Substitutions in a minibinder against pyruvate phosphate dikinase

The target is pyruvate phosphate dikinase (PpdK) from environmental samples, and the sequence used here may be a single domain of the enzyme. Its site combines one face of a helix with a neighbouring stretch of strand, offering both side chains to pack against and backbone groups to pair with.

Target sequence: MVFGNMGNDSATGVVFTRNGQNGIKEIEGEYLLNAQGEDVVAGVRTGKEILMLRKDMSKSYNELSNACKKLERHFREPQDIEFTIEQGKFYLLQTRTAKMSAAALIKTSVDMVKEN

Starting minibinder, 93 residues: GKYASLEEMAEAIAKEYAKELKGKGIELEEITFDEDVDIATVTFKAEKDAAAILRRFIGERLSLDDDGEDEVVQFMKETEDDSRLSQVFLRVN

Modelled complex:
């Protein structure tokens, strides 16, 4: 018996490169598996926490993680990144500086000076 | 690939775009290359009336696999300054 979803995994998601509420250095965000591409559930979120992507699509998670590190180091600010995965291939759509809570902004600013 | 580096790729594309954008109130402002992370950035600056033209121009030309560069993604960096738009070239492994 062969699982019918092998080889055509799709996802769309958004991540912050650090926690936007407390500034802890960990990728935070959500993604939706998009086997049909257009599922919309009014008033109900169906997204998965980004750490589950490591299990669902490990190669793409590693690419996302690497991109997060590179973009944060390059821009020297936490990033808010939109991405998609189609048939196992990782795409970035755009990035912007993440809007952080005041506490998170202070912590990330201090931490990133020390890291660089 | 067609280019020896992300810097060469970004410079070639920036030159091509600058020619196409000549006379439209949009100028090439800066090309940078960050060797530490292998990221190239091309920034254009638009006069107030040309900002929407610039965004559409870049958006129509983004490619994830430009010239056989499978490991390079191209995307926009958004800022709050609508007069500037950066196209970013990032190598993913």
């Amino acid at each position: 018996m062969v699982f019918g979803n092998m080889g055509n995994d799709s996802a769309t998601g958004v991540v912050f490169t650090r926690n936007g509420q407390n500034g802890i250095k960990e990728i935070e965000g959500e993604y939706l598996l998009n086997a049909q591409g257009e599922d919309v559930v009014a008033g109900v979120r169906t997204g998965k926490e980004i750490l589950m992507l490591r299990k669902d699509m490990s190669k793409s998670y590693n690419e996302l993680s690497n991109a997060c590190k590179k973009l944060e180091r390059h821009f020297r600010e936490p990033q808010d990144i939109e991405f998609t995965i189609e048939q196992g291939k990782f795409y970035l759509l755009q990035t912007r500086t993440a809007k952080m809570s005041a506490a998170a902004l202070i912590k990330t600013s201090v931490d990133m000076v020390k890291e660089n | 690939g067609k280019y020896a580096s992300l810097e060469e790729m970004a410079e070639a594309i920036a030159k091509e775009y600058a020619k196409e954008l000549k006379g439209k109130g949009i100028e090439l402002e800066e090309i940078t290359f960050d060797e530490d992370v292998d990221i190239a950035t091309v920034t254009f600056k638009a006069e107030k009336d040309a900002a929407a033209i610039l965004r559409r121009f870049i958006g129509e030309r983004l490619s994830l696999d430009d010239d056989g560069e499978d490991e390079v993604v191209q995307f926009m960096k958004e800022t709050e300054d609508d007069s500037r738009l950066s196209q970013v070239f990032l190598r993913v492994n």

All structures and changes in binding described here are predictions, not measurements.

In the starting model, binder residues Asp34, Val37, Ile39 and Leu90 meet the target helix along Ala67, Lys70, Arg73 and His74. The binder's third strand runs beside the target strand, where its Met76 and Glu78 form backbone hydrogen bonds with target Thr95. Binder Phe75 touches both helix and strand. Each variant is made from, and compared with, the best design so far, called the parent sequence.

The substitution V37T gives a far poorer predicted binder. In the parent, Val37 sits in a binder loop and rests against target Lys70 and Arg73, whose charged tips are carried on hydrocarbon stems. Threonine has nearly the shape of valine but replaces a methyl with a hydroxyl, which may suit those stems less well. The variant cannot be placed reliably on the target, so its contacts are unknown.

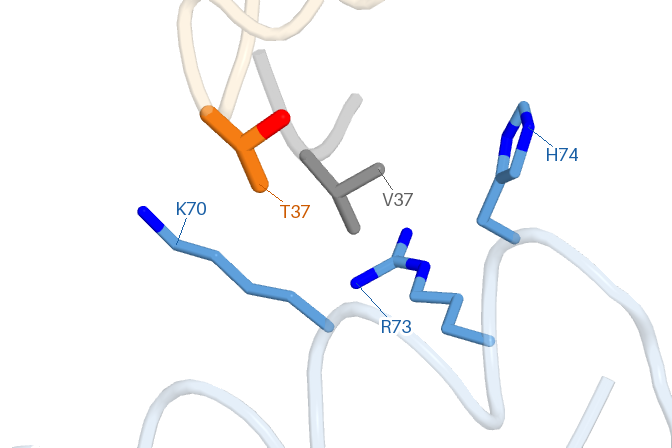
V37T laid onto the parent's pose, with the old side chain in gray, the new one in orange and target Lys70, Arg73 and His74 in blue. In every panel, a dashed line is a polar contact in that particular model; the text follows the consensus of the predictions, so the two can differ.

Combining V37T with L90F also makes a far poorer predicted binder. Binder Thr37 touches target Arg73 and His74 but not Lys70. On the binder's fourth strand, Phe90 keeps leucine's contact with target Ala67 and trades Lys70 for Leu92, while binder Val92 loses target Phe90. Since V37T is damaging alone, the phenylalanine's own effect is unclear.

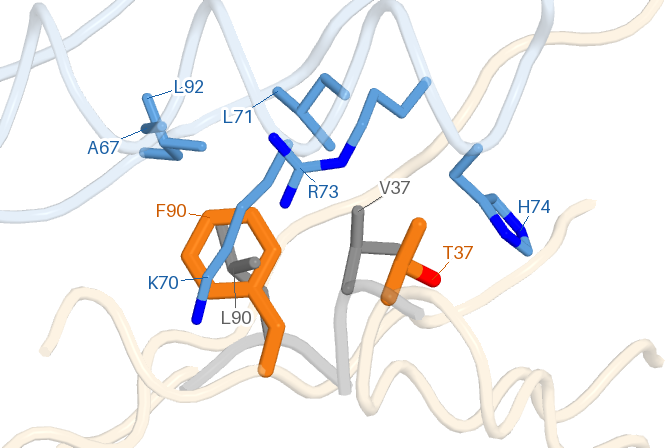
V37T and L90F beside target Ala67, Lys70, Leu71, Arg73, His74 and Leu92.

With V37H and L90V together, the design is again a much poorer predicted binder. Both original residues lean on target Lys70, and the variant yields no dependable arrangement of the complex. A bulky polar ring at position 37 and a shorter side chain at position 90 could each disturb packing against the helix.

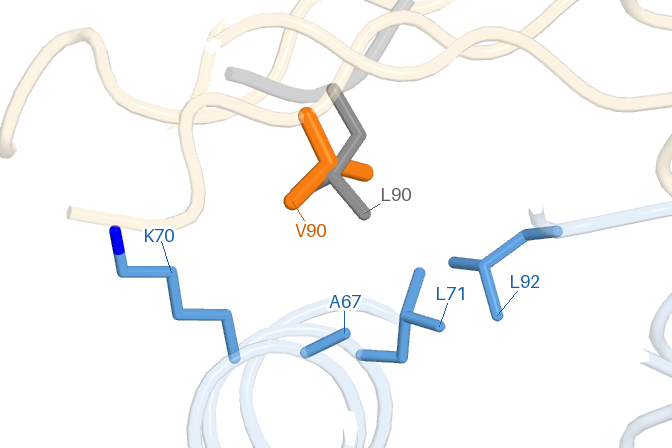
L90V near target Ala67, Lys70, Leu71 and Leu92.

L90H alone produces a far poorer predicted binder. The binder's leucine lies against target Ala67 and Lys70, whereas the histidine variant has no trustworthy placement. A flat, polar ring is probably a bad replacement for a branched hydrocarbon on this patch.

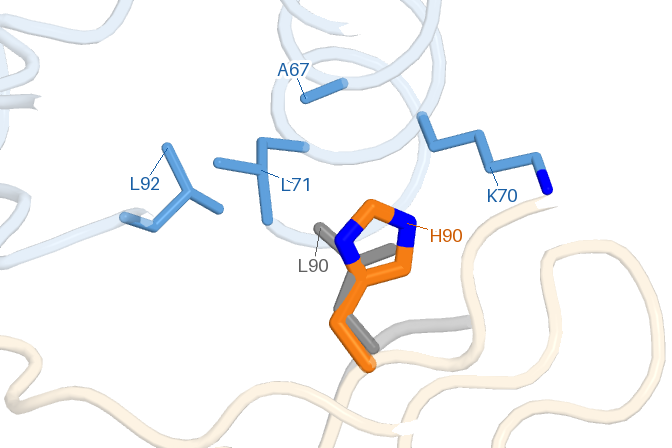
L90H with target Ala67, Lys70, Leu71 and Leu92.

The R55L variant, altered in the binder's second helix, is a far poorer predicted binder. Arg55 only grazes target Gln94 in the parent, and with leucine the model settles on no reliable complex. So light a contact does not explain so large a loss.

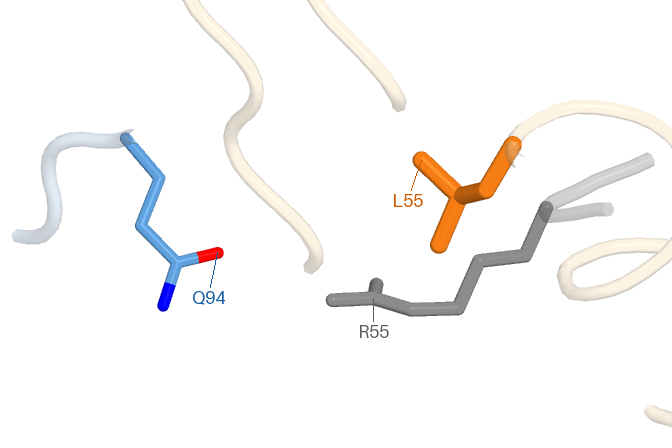
R55L laid onto the parent's pose, with target Gln94.

D65N, in a binder loop, leaves a comparable predicted binder. Neither aspartate nor its neutral counterpart asparagine makes lasting contact with the target. A salt bridge appears elsewhere, between binder Asp70 and target Lys89, but brings no clear advantage, and the substitution is not kept.

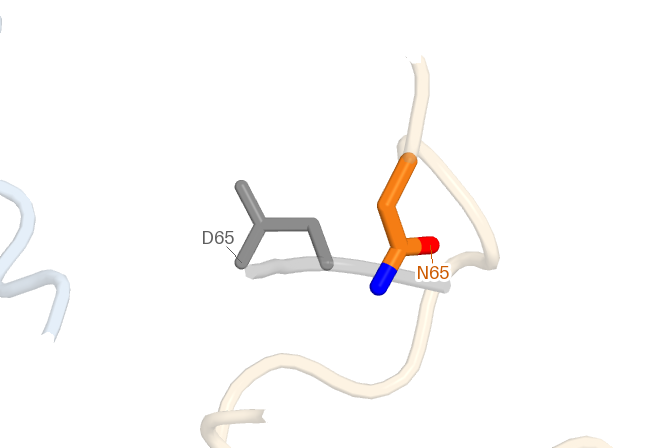
D65N with the parent laid onto the new pose and no target residue near enough to draw.

The pair L64K and K77R is neither a better nor a poorer predicted binder. In the binder loop, Leu64 rests on target Tyr91, a contact that lysine gives up. On the third strand, Arg77 retains lysine's packing against target Phe75 and Arg96, loses that against Thr95, and adds hydrogen bonds to Gln79 and Thr97. A loss and a gain may cancel, or both may matter little. The starting design remains the parent sequence.

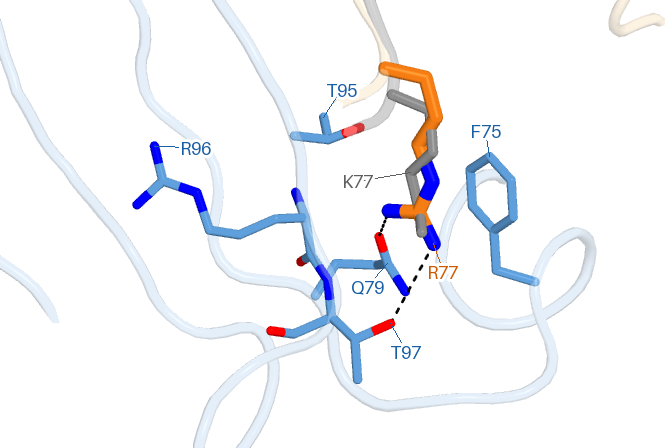
K77R among target Phe75, Gln79, Thr95, Arg96 and Thr97.

V92Q, in the loop at the binder's C-terminal end, gives a better predicted binder. Valine touches target Phe90. Glutamine instead engages the target helix, lying against Glu63 and hydrogen bonding to that residue's backbone and to Asn66. Its longer side chain ends in an amide that can both donate and accept hydrogen bonds, which plausibly suits these polar partners. V92Q becomes part of the parent sequence.

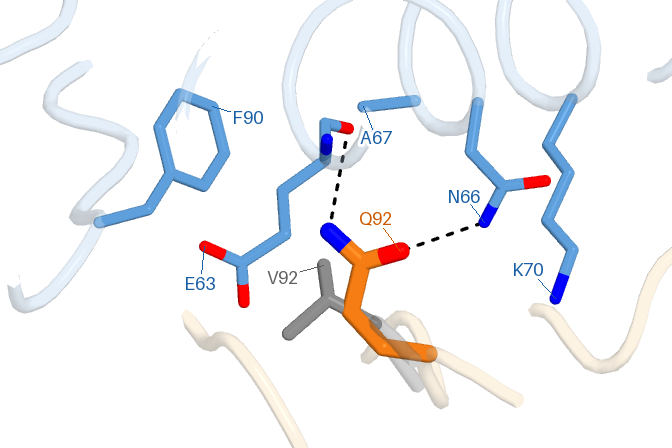
V92Q with target Glu63, Asn66, Ala67, Lys70 and Phe90.

Adding D38Y on the binder's second strand results in a similar predicted binder. Aspartate has no persistent partner on the target, and tyrosine, for all its size, merely brushes Lys70. Binder Gln92 gains a backbone hydrogen bond to that target lysine, but the ring itself seems to find little to cover. The parent keeps Asp38.

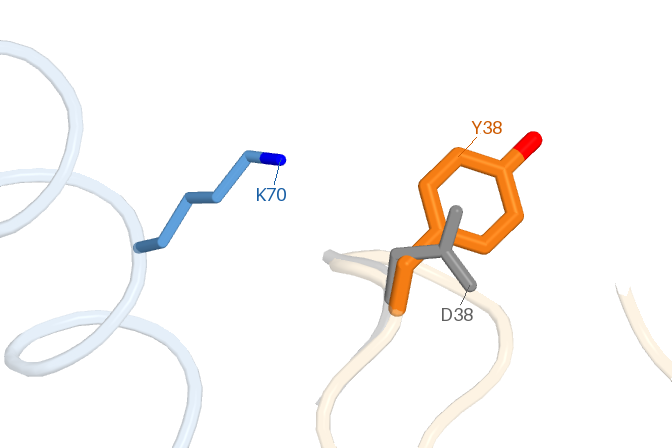
D38Y next to target Lys70.

L90A makes the design a far poorer predicted binder. In the current parent, Leu90 fits against target Ala67, Lys70 and Leu71, and alanine holds none of these contacts. Binder Ile39 also loses target Leu71, and binder Gln92 loses its hydrogen bond to target Asn66. The leucine appears to fill space that helps keep its neighbours seated, so being nonpolar is not enough.

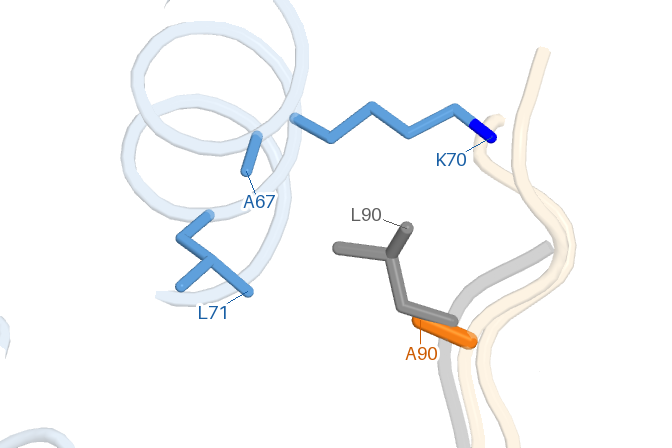
L90A facing target Ala67, Lys70 and Leu71.

The L90Q variant is likewise a much poorer predicted binder. Glutamine reaches target Lys70 but misses Ala67 and Leu71. Binder Ile39 again parts from target Leu71, and binder Gln92 loses its hydrogen bonds to target Glu63 and Asn66. Taken with histidine and alanine, this suggests that position 90 needs both sufficient bulk and a hydrophobic surface.

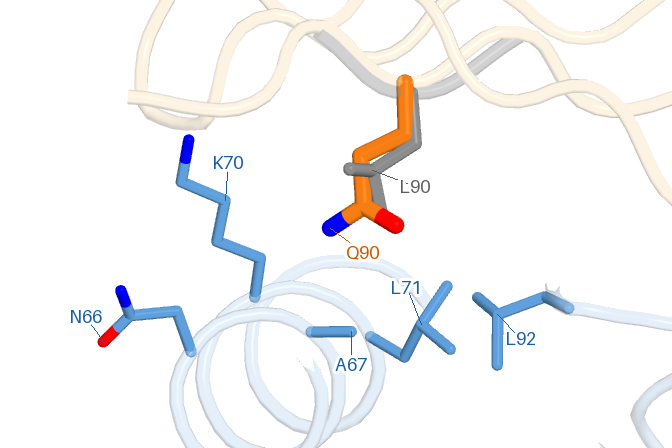
L90Q with target Asn66, Ala67, Lys70, Leu71 and Leu92.

Reversing a charge on the binder's first strand with D34R yields a far poorer predicted binder. Aspartate hydrogen bonds to target His74. Arginine lies against target Arg73 and His74 without that bond, and brings its positive charge close to target Arg73 and Arg76. Other contacts shift too: binder Glu78 moves its packing from target Arg96 to Gln94, and binder Leu90 loses target Lys70. Repulsion and the missing hydrogen bond are the likely causes of the decline.

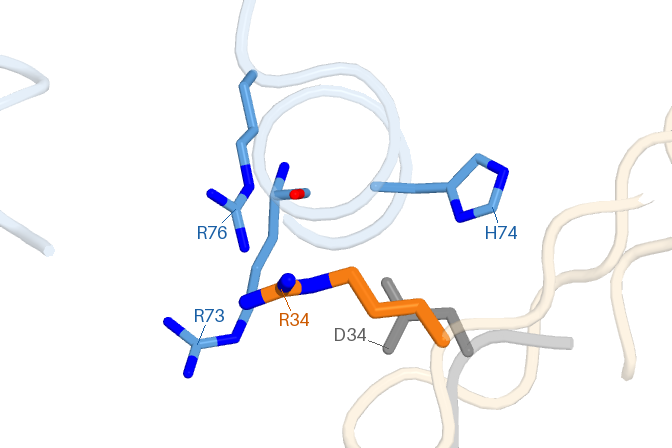
D34R near target Arg73, His74 and Arg76.

Q74I and E78T, both on the binder's third strand, together give a better predicted binder. Position 74 only skims target Leu92, as either glutamine or isoleucine. Thr78 keeps the backbone hydrogen bond to target Thr95 and exchanges glutamate's packing and salt bridge with Arg96 for packing and a hydrogen bond with Gln94. Binder Asn93 also gains hydrogen bonds to target Asn66 and Lys70. Isoleucine and threonine branch at the beta carbon, a shape that favors strands, so they may steady the pairing with the target. Neither is tested alone, and both are carried forward alongside V92Q.

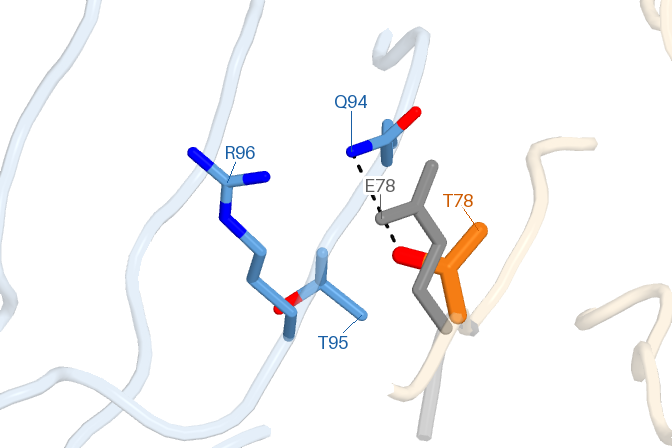
E78T alongside target Gln94, Thr95 and Arg96.

A variant carrying E71A and K77F is a far poorer predicted binder. Binder loop position 71 has no stable contact before or after. Lys77 lies against target Phe75, Thr95 and Arg96, but phenylalanine retains only Phe75. Binder Met76 also loses its backbone hydrogen bonds to target Leu93 and Thr95, and binder Thr78 its packing against target Gln94. The rigid ring may disrupt the strand pairing, although an indirect effect of E71A cannot be excluded.

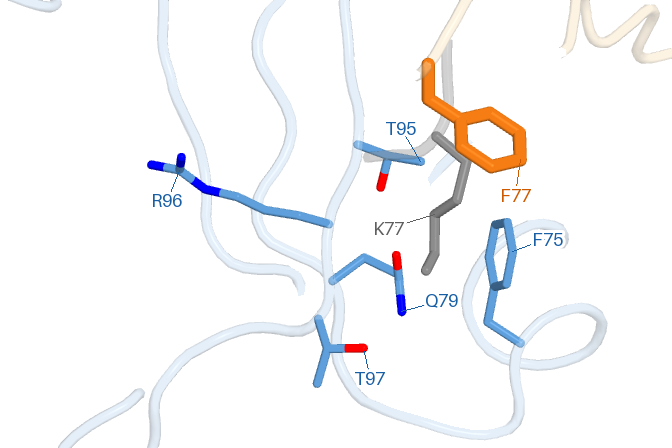
K77F among target Phe75, Gln79, Thr95, Arg96 and Thr97.

V37T, now made in the updated parent sequence, gives a poorer predicted binder. Here binder Val37 contacts target Lys70, Arg73 and His74 and forms a backbone hydrogen bond to Lys70. Threonine keeps Arg73 and His74 but loses hold of the lysine. The penalty is milder than in the starting design, yet it again suggests that this spot prefers valine's nonpolar surface.

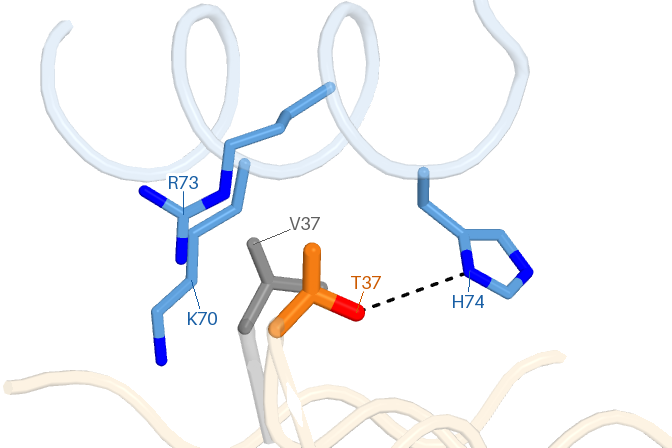
V37T against target Lys70, Arg73 and His74.

With T41V on the binder's second strand, the result is a roughly equivalent predicted binder. Valine settles against target His74, which threonine hardly reaches, and binder Arg61 picks up contacts with target Glu63, Phe90 and Tyr91. Meanwhile binder Val37 loses target His74, and binder Gln92 and Asn93 lose hydrogen bonds to target Glu63 and Asn66, respectively. The contacts seem to be redistributed without net gain, and Thr41 stays.

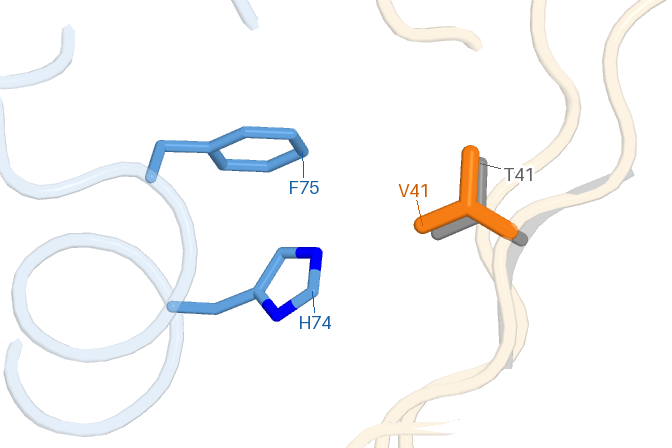
T41V beside target His74 and Phe75.

V73T, on the binder's third strand, is a predicted binder on a par with its parent. Threonine rests on target Leu92 as valine does, though binder Asn93 loses its hydrogen bond to target Asn66. The exchange that is costly at position 37 is tolerated here, perhaps because the local packing survives. It is not carried forward.

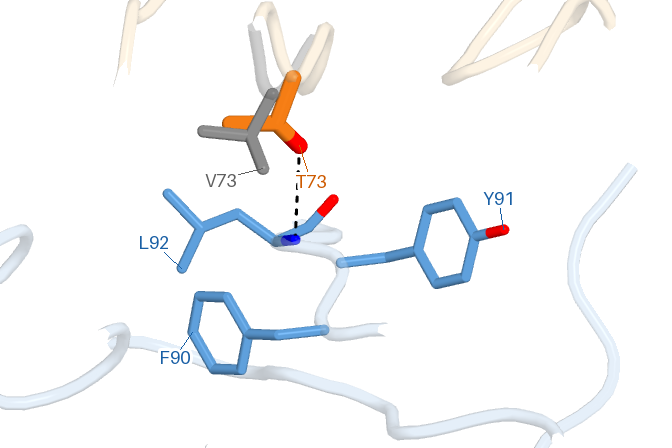
V73T with target Phe90, Tyr91 and Leu92.

The best design overall carries Q74I, E78T and V92Q. It is a far better predicted binder than the starting design, and its interface is modelled with confidence.

Final sequence: GKYASLEEMAEAIAKEYAKELKGKGIELEEITFDEDVDIATVTFKAEKDAAAILRRFIGERLSLDDDGEDEVVIFMKTTEDDSRLSQVFLRQN

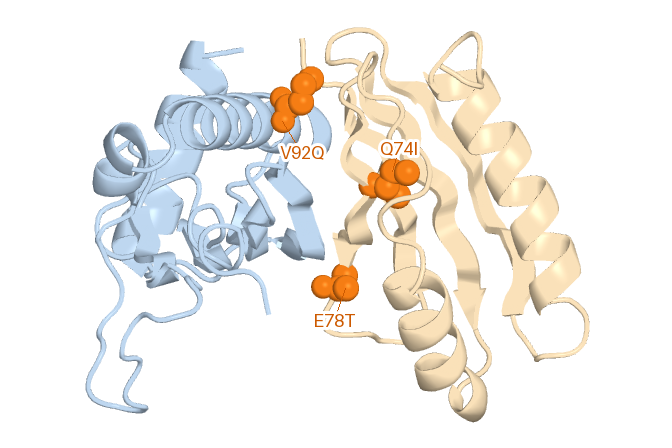
The whole final complex, with the target in pale blue, the binder in pale orange and the side chains that differ from the start as orange spheres.

Along the target helix, the predictions favor aliphatic packing bordered by polar partners. Binder Val37, Ile39 and Leu90 cover the surface around target Lys70. Valine does best of the residues tried at position 37, as leucine does at 90. At one end of this patch, binder Asp34 hydrogen bonds to target His74 in positively charged surroundings. At the other, the amides of binder Gln92 and Asn93 suit the region around target Glu63 and Asn66.

Along the target strand, the predictions favor intact backbone pairing from binder Met76 and Thr78 to target Leu93 and Thr95, with the large hydrophobic ring of binder Phe75 spanning strand and helix. Beta-branched residues at binder positions 74 and 78 are favored as a pair, and a long, flexible lysine or arginine appears to fit position 77.

The changes to avoid in the binder, by these predictions, are a polar residue at 37, a small or polar one at 90, a positive charge at 34, and the combination of E71A with K77F. Binder Arg55, which hydrogen bonds to target Gln94 in the final model, is also best retained. The substitutions tried at binder positions 38, 41, 65 and 73 make little predicted difference, so the priority is to preserve the helix packing and the strand pairing while matching the polar groups at their edges.